# Mutational analysis of a minibinder against a DUF3368 domain-containing protein

The target is a DUF3368 domain-containing protein from unclassified Ignavibacteria, modelled with this sequence: MEVIINSSPLISLAILDRLHLLNDLFEKVFIAKSVFNEVTGIEKPFSERLKFFATDLIIKAENRIAVNILSKEIDLGEAETIIIALEKKLPCIILDDYKARKYAQLNGLKVIGTIGVLIKAKQIGKITNVKNELDVLIKNKIRISESLYNKALVLSNET

The starting design is an 85-residue minibinder: MKEIKIKVTVDGKTYERTLNVKKGILFIFSGDKVYVFISKDDKLKLELSDKKGKESSIEIDISNLSSLELSEEQLKKLEEELKKN

The two are predicted to dock like this:
């Protein structure tokens, strides 16, 4: 399965030191050029690790007009990520933001978030506890609502 | 809350999507063209663009519609009418 991943899930996996899970779960991972630029700037905390992981995965949306139209509603990286998925007919996209996820779903894309990646990783035996990963994210200032945290534990059988 | 079902046939392939009539954006890519359906305030704007940046659009009142079906032939007619302006 080929997928495309946005900034927030990339940063979260970098925080966890688990970028390798993407290679364990998916045959090919794409990263939009605008997403790469966003997460690898000089002052960005995971720039070198993300450059090492991502350099050969970078792709640009061909239809810049479509990106511009959608970017009026959501961030540029999110818009380009969605447009690439539609252009390449990817079945699935990795997005966390609620509004971006709704636009992706409206356009027929299946959406998973960072938590969905972690649950899949547990299902194939690559991590032991989703709870431990979420706790590290929260410690590193990633917002996870109590409702979403509890739902993740139910879905991962860690209640 | 109010939705419209859009059925579009492009290059012999049929797409079916549901769009909120107050706000939504759908994209259909076929060859070098993209068809963009933008809903806002019970109006549906269909934008067509190609790789050379040429654009055309029409607006359809959808306030009283539960569905809209557009065939490849109808899309071509709409494109031709827009180019006359």

The target site is mostly helical. Its nonpolar residues I65, A66, I69, L70, I83, L86 and L106 lie alongside E73, E87, K99, Y103 and N107, while loops contribute E62, N63 and K89. The binder meets this surface chiefly through its third strand.

All structures and outcomes here come from computation, not from measurement. Each candidate is compared with the baseline, the best design up to that point.

## 1. R17E, T18I and K51Q

Predicted binding with R17E, T18I and K51Q worsens sharply. In the baseline, binder R17 and T18 on strand 2 only graze the target near L106, while loop residue K51 forms a salt bridge with target E62. The candidate cannot be placed reliably on the target, so its contacts cannot show which mutation is responsible.

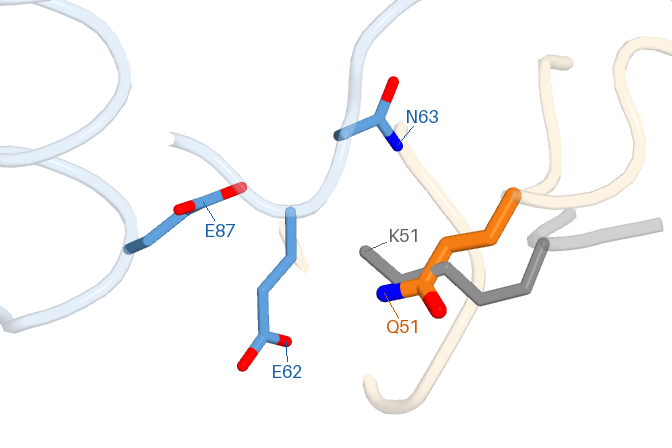
K51Q is shown with target E62, N63 and E87, with the old side chain gray, the new one orange and target residues blue. Here and below, any dashes link polar atoms that lie close in one sampled model; some don't hold up in repeat predictions, and the text doesn't count them.

## 2. K23M, I25Y and F27L

After K23M, I25Y and F27L, modelled binding is far worse than that of the baseline, and no dependable complex emerges. All three alter strand 3, where K23 pairs with target E73, I25 rests against target I69 and Y103, and F27 lies among target A66, I69, L70, I83 and L86. Lost charge, added bulk at 25 or poorer filling at 27 could each contribute.

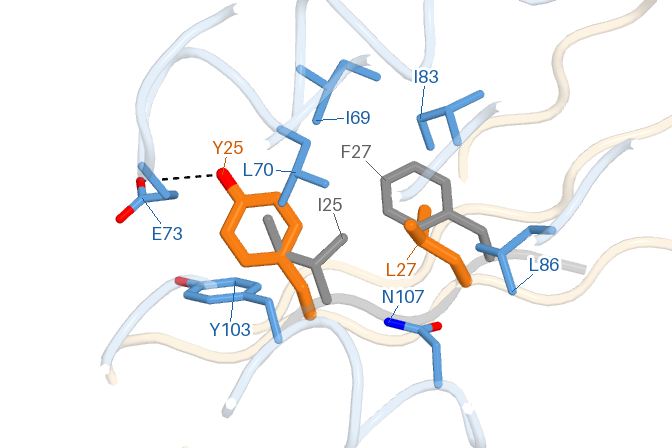
F27L and I25Y are shown with target I69, L70, E73, I83, L86, Y103 and N107.

## 3. F27Y and K51R

When F27Y and K51R are introduced, predicted binding holds steady, and the baseline stays. Binder Y27 retains most of the phenylalanine's packing and adds hydrogen bonds to the target backbone at A66 and L70, whereas R51 loses the salt bridge to target E62. The two effects may be small, or they may cancel.

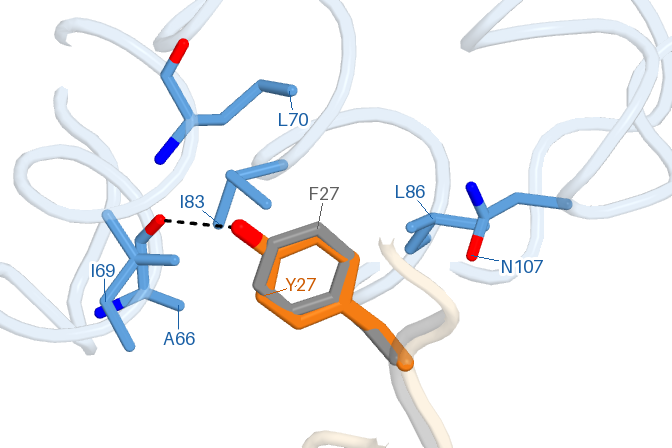
F27Y is shown with target A66, I69, L70, I83, L86 and N107.

## 4. I25V, V34L and K51L

The I25V, V34L and K51L candidate is predicted to bind worse and is dropped. The shorter V25 still meets target Y103 but no longer reaches I69. V34L shifts its contact from target N63 to A66, and K51L trades the salt bridge for contact with target N63. Reduced nonpolar packing at 25 is one plausible cause.

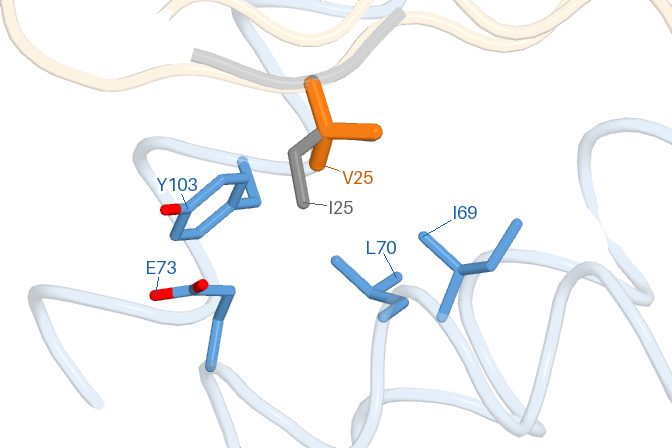
I25V is shown with target I69, L70, E73 and Y103.

## 5. F27L, F29D and V36M

For F27L, F29D and V36M, the predicted outcome is a large loss of affinity, with no credible binding arrangement. In the baseline, both phenylalanines cover target I83 and L86, and V36 touches target I69. Removing the rings and bringing a carboxylate to a nonpolar surface is probably costly, although the individual effects are unresolved.

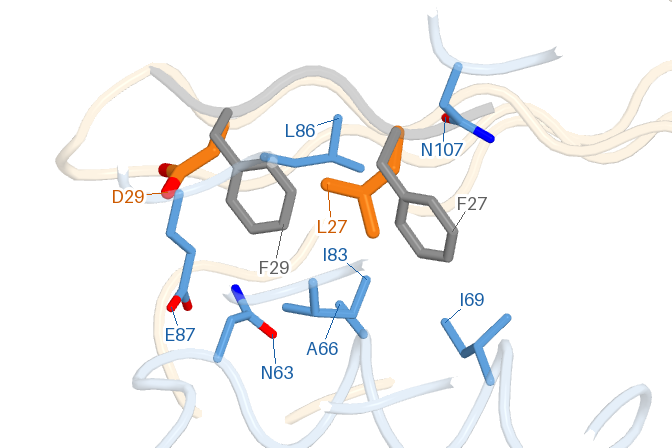
F27L and F29D, superimposed on the baseline's pose, are shown with target N63, A66, I69, I83, L86, E87 and N107.

## 6. K13E and K83E

Computed binding with K13E and K83E holds, and the baseline is unchanged. K13E removes a positive charge near target K89, but the glutamate finds no lasting partner. Binder position 83, in the helix, makes no stable target contact with either side chain. Relieving the apparent repulsion brings no evident benefit in this pairing.

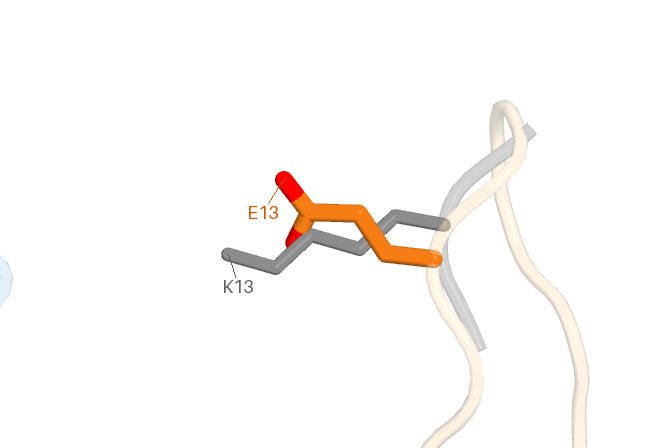
K13E is shown, with no target residue near enough to draw.

## 7. I25H and K51N

After I25H and K51N, predicted binding is much worse than that of the baseline. H25 keeps its contact with target Y103 and its backbone hydrogen bond to N107, but lies against E73 instead of I69. Binder N51 disengages from the target. Lost nonpolar packing and the lost salt bridge may both matter, and a new hydrogen bond from binder R17 to the target N107 backbone does not compensate.

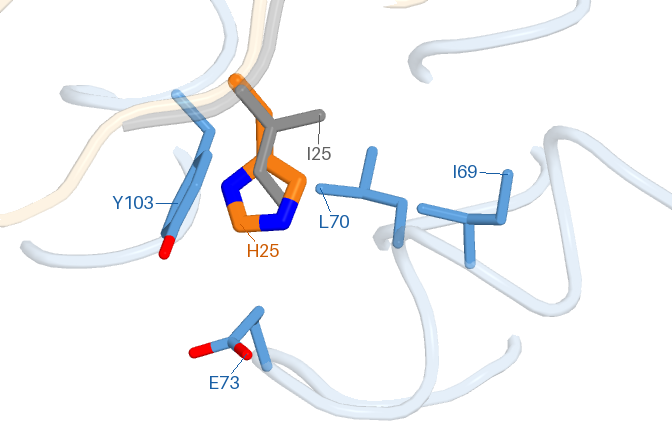
I25H is shown with target I69, L70, E73 and Y103.

## 8. K13E and S49A

When K13E and S49A are introduced, modelled binding improves, and both enter the baseline. E13 again removes the like charge near target K89 without forming a contact. A49, on strand 5, sits against target I65 as the serine did, and a methyl group probably suits that nonpolar neighbour better than a hydroxyl. Candidate 6 points toward S49A as the cause, without strictly isolating it.

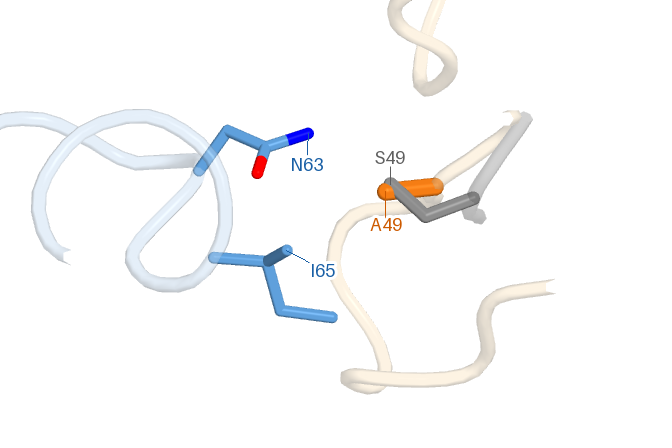
S49A is shown with target N63 and I65.

## 9. R17Y, L26E and G53M

The R17Y, L26E and G53M candidate is expected to bind far worse and is discarded. In the baseline, R17 hydrogen-bonds to the backbone of target N107, both R17 and L26 lean on that residue, and G53 skims target I65. Disruption around target N107 or crowding near I65 is conceivable, but the modelled complex is too uncertain to tell.

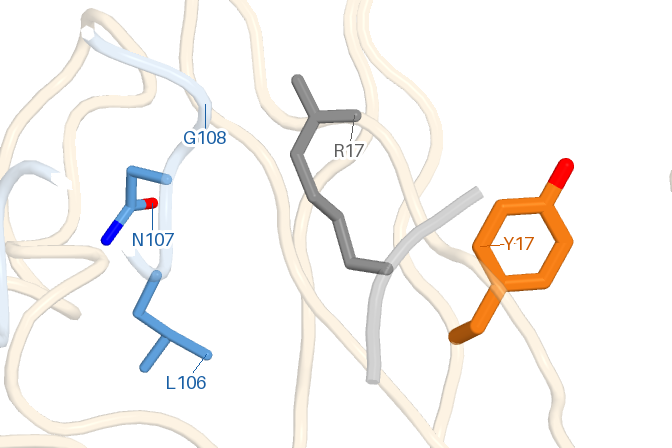
R17Y, superimposed on the baseline's pose, is shown with target L106, N107 and G108.

## 10. F29W and A49G

For F29W and A49G, the prediction is a loss of affinity. W29 still covers target I83, L86 and E87, while exchanging N63 for A66. Binder G49, lacking a side chain, loses contact with target I65. Either the missing methyl group or an awkward fit of the larger ring could explain the decline.

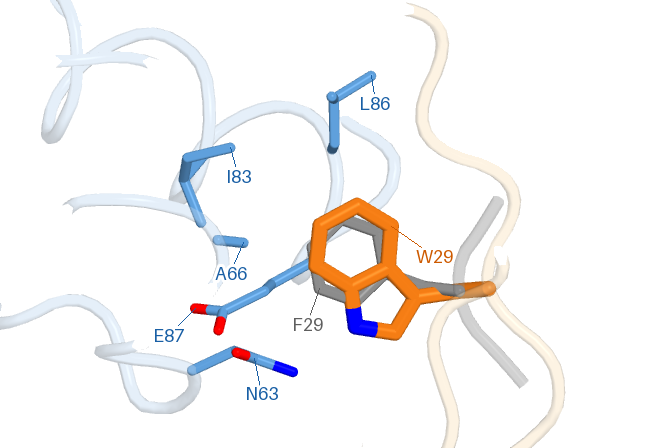
F29W is shown with target N63, A66, I83, L86 and E87.

## 11. K51I and S66D

Predicted binding with K51I and S66D holds, and neither is adopted. I51 gives up the salt bridge but lies against target E62 and N63, while binder loop position 66 remains out of steady contact. A positive charge at 51 therefore appears dispensable.

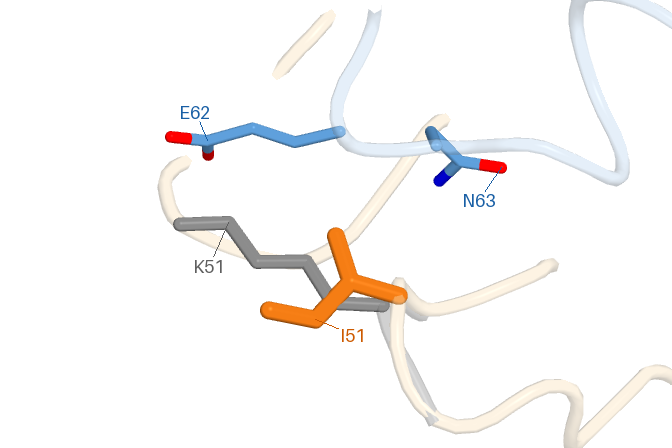
K51I is shown with target E62 and N63.

## 12. V36I and K51T

After V36I and K51T, computed binding is better than that of the baseline, and both are carried forward. T51 stays against target E62 without a salt bridge. On strand 4, I36 only brushes target I69, which the valine contacted more fully. These contacts do not explain the gain.

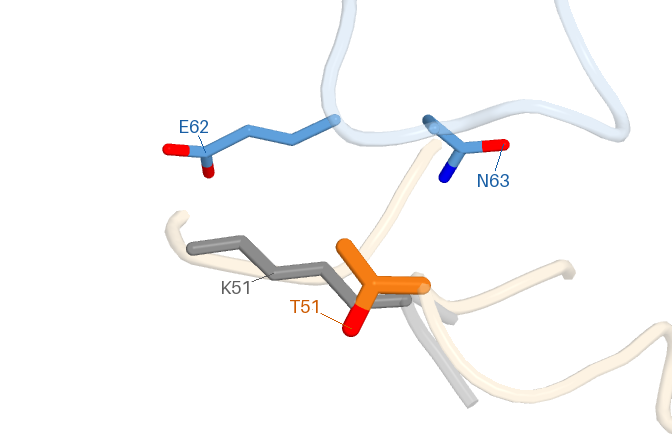
K51T is shown with target E62 and N63.

## 13. E47I, S71G and L82F

When E47I, S71G and L82F are introduced, predicted binding improves, giving a new baseline. I47, like the glutamate, scarcely reaches target I69, and binder positions 71 and 82 make no persistent target contact. Elsewhere, binder I36 now meets target A66, while T51 touches target N63 and D50 forms a backbone hydrogen bond to it. Binder Y15 loses a hydrogen bond to target K89, and R17 and F29 lose packing against target N107 and N63, respectively. The binder may be seated differently, but no single mutation can be credited.

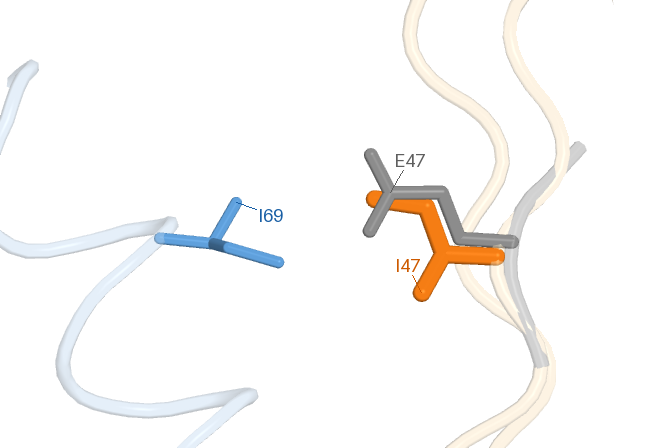
E47I is shown with target I69.

## 14. T18W, I25H and V34L

The T18W, I25H and V34L candidate is predicted to bind far worse and is set aside. H25 again exchanges target I69 for E73, W18 remains peripheral, and L34 presses against target N63 and A66. Binder R17 and F29 regain their earlier packing, but L19 loses target L106 and F29 loses target I83. The parallel with candidate 7 suggests that polar histidine suits position 25 poorly.

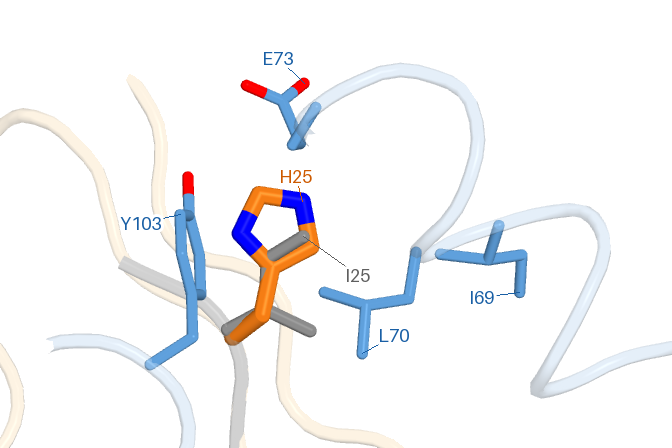
I25H is shown with target I69, L70, E73 and Y103.

## 15. K23E, F29Y and D32E

For K23E, F29Y and D32E, the computed outcome is a loss of affinity. K23E turns the salt bridge with target E73 into a like-charge encounter, although it hydrogen-bonds to target Y103. Y29 loses target I83, loop position 32 stays marginal, and binder A49 gains a backbone hydrogen bond to target N63. Repulsion and reduced packing plausibly outweigh the new bonds.

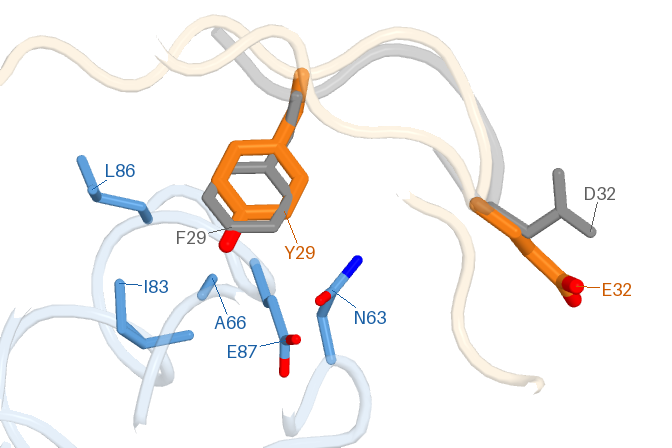
F29Y and D32E are shown with target N63, A66, I83, L86 and E87.

## 16. I25V, F29L and V34L

Modelled binding with I25V, F29L and V34L worsens greatly. V25 loses target I69, and L29 loses target I83 and L86. L34 settles against target N63 and A66, while binder I36, D50 and T51 lose the contacts gained in candidate 13. The smaller strand 3 side chains probably leave the nonpolar surface poorly covered, and L34 may displace its neighbours.

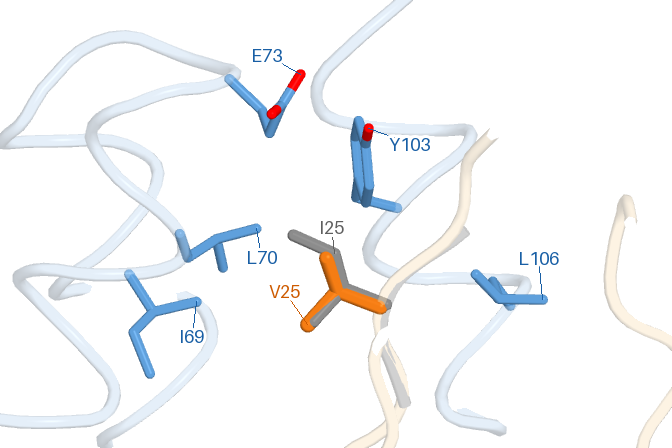
I25V is shown with target I69, L70, E73, Y103 and L106.

## The resulting design and what the predictions favor

Candidate 13 is the best design, with predicted binding far better than that of the start and a confidently modelled interface. It carries K13E, V36I, E47I, S49A, K51T, S71G and L82F.

Its sequence is: MKEIKIKVTVDGETYERTLNVKKGILFIFSGDKVYIFISKDDKLKLILADTKGKESSIEIDISNLSSLELGEEQLKKLEEEFKKN

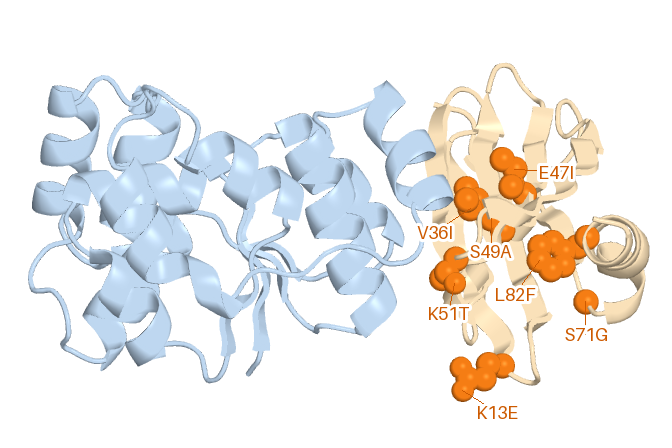
The whole final complex is shown with the target pale blue, the binder pale orange and side chains that differ from the start as orange spheres.

The predictions favor a binder whose third strand covers the target's nonpolar helical surface and forms backbone hydrogen bonds to target N107. That means isoleucine at 25, spanning target I69 and Y103, and phenylalanines at 27 and 29, over target I83 and L86. Tyrosine appears tolerable at 27. Lysine at 23 complements target E73.

Around this core, the favored combination has alanine at 49 against target I65, isoleucine at 36 against target A66 and I69, and threonine at 51 beside target E62 and N63, where a salt bridge seems unnecessary.

Because the mutations come in groups, each preference is an inference. With that reservation, the predictions argue against shorter, polar or aromatic side chains at binder position 25, losing the ring at 27, replacing phenylalanine at 29, leucine at 34, glycine at 49, and acidic residues at 23, 26 or 29.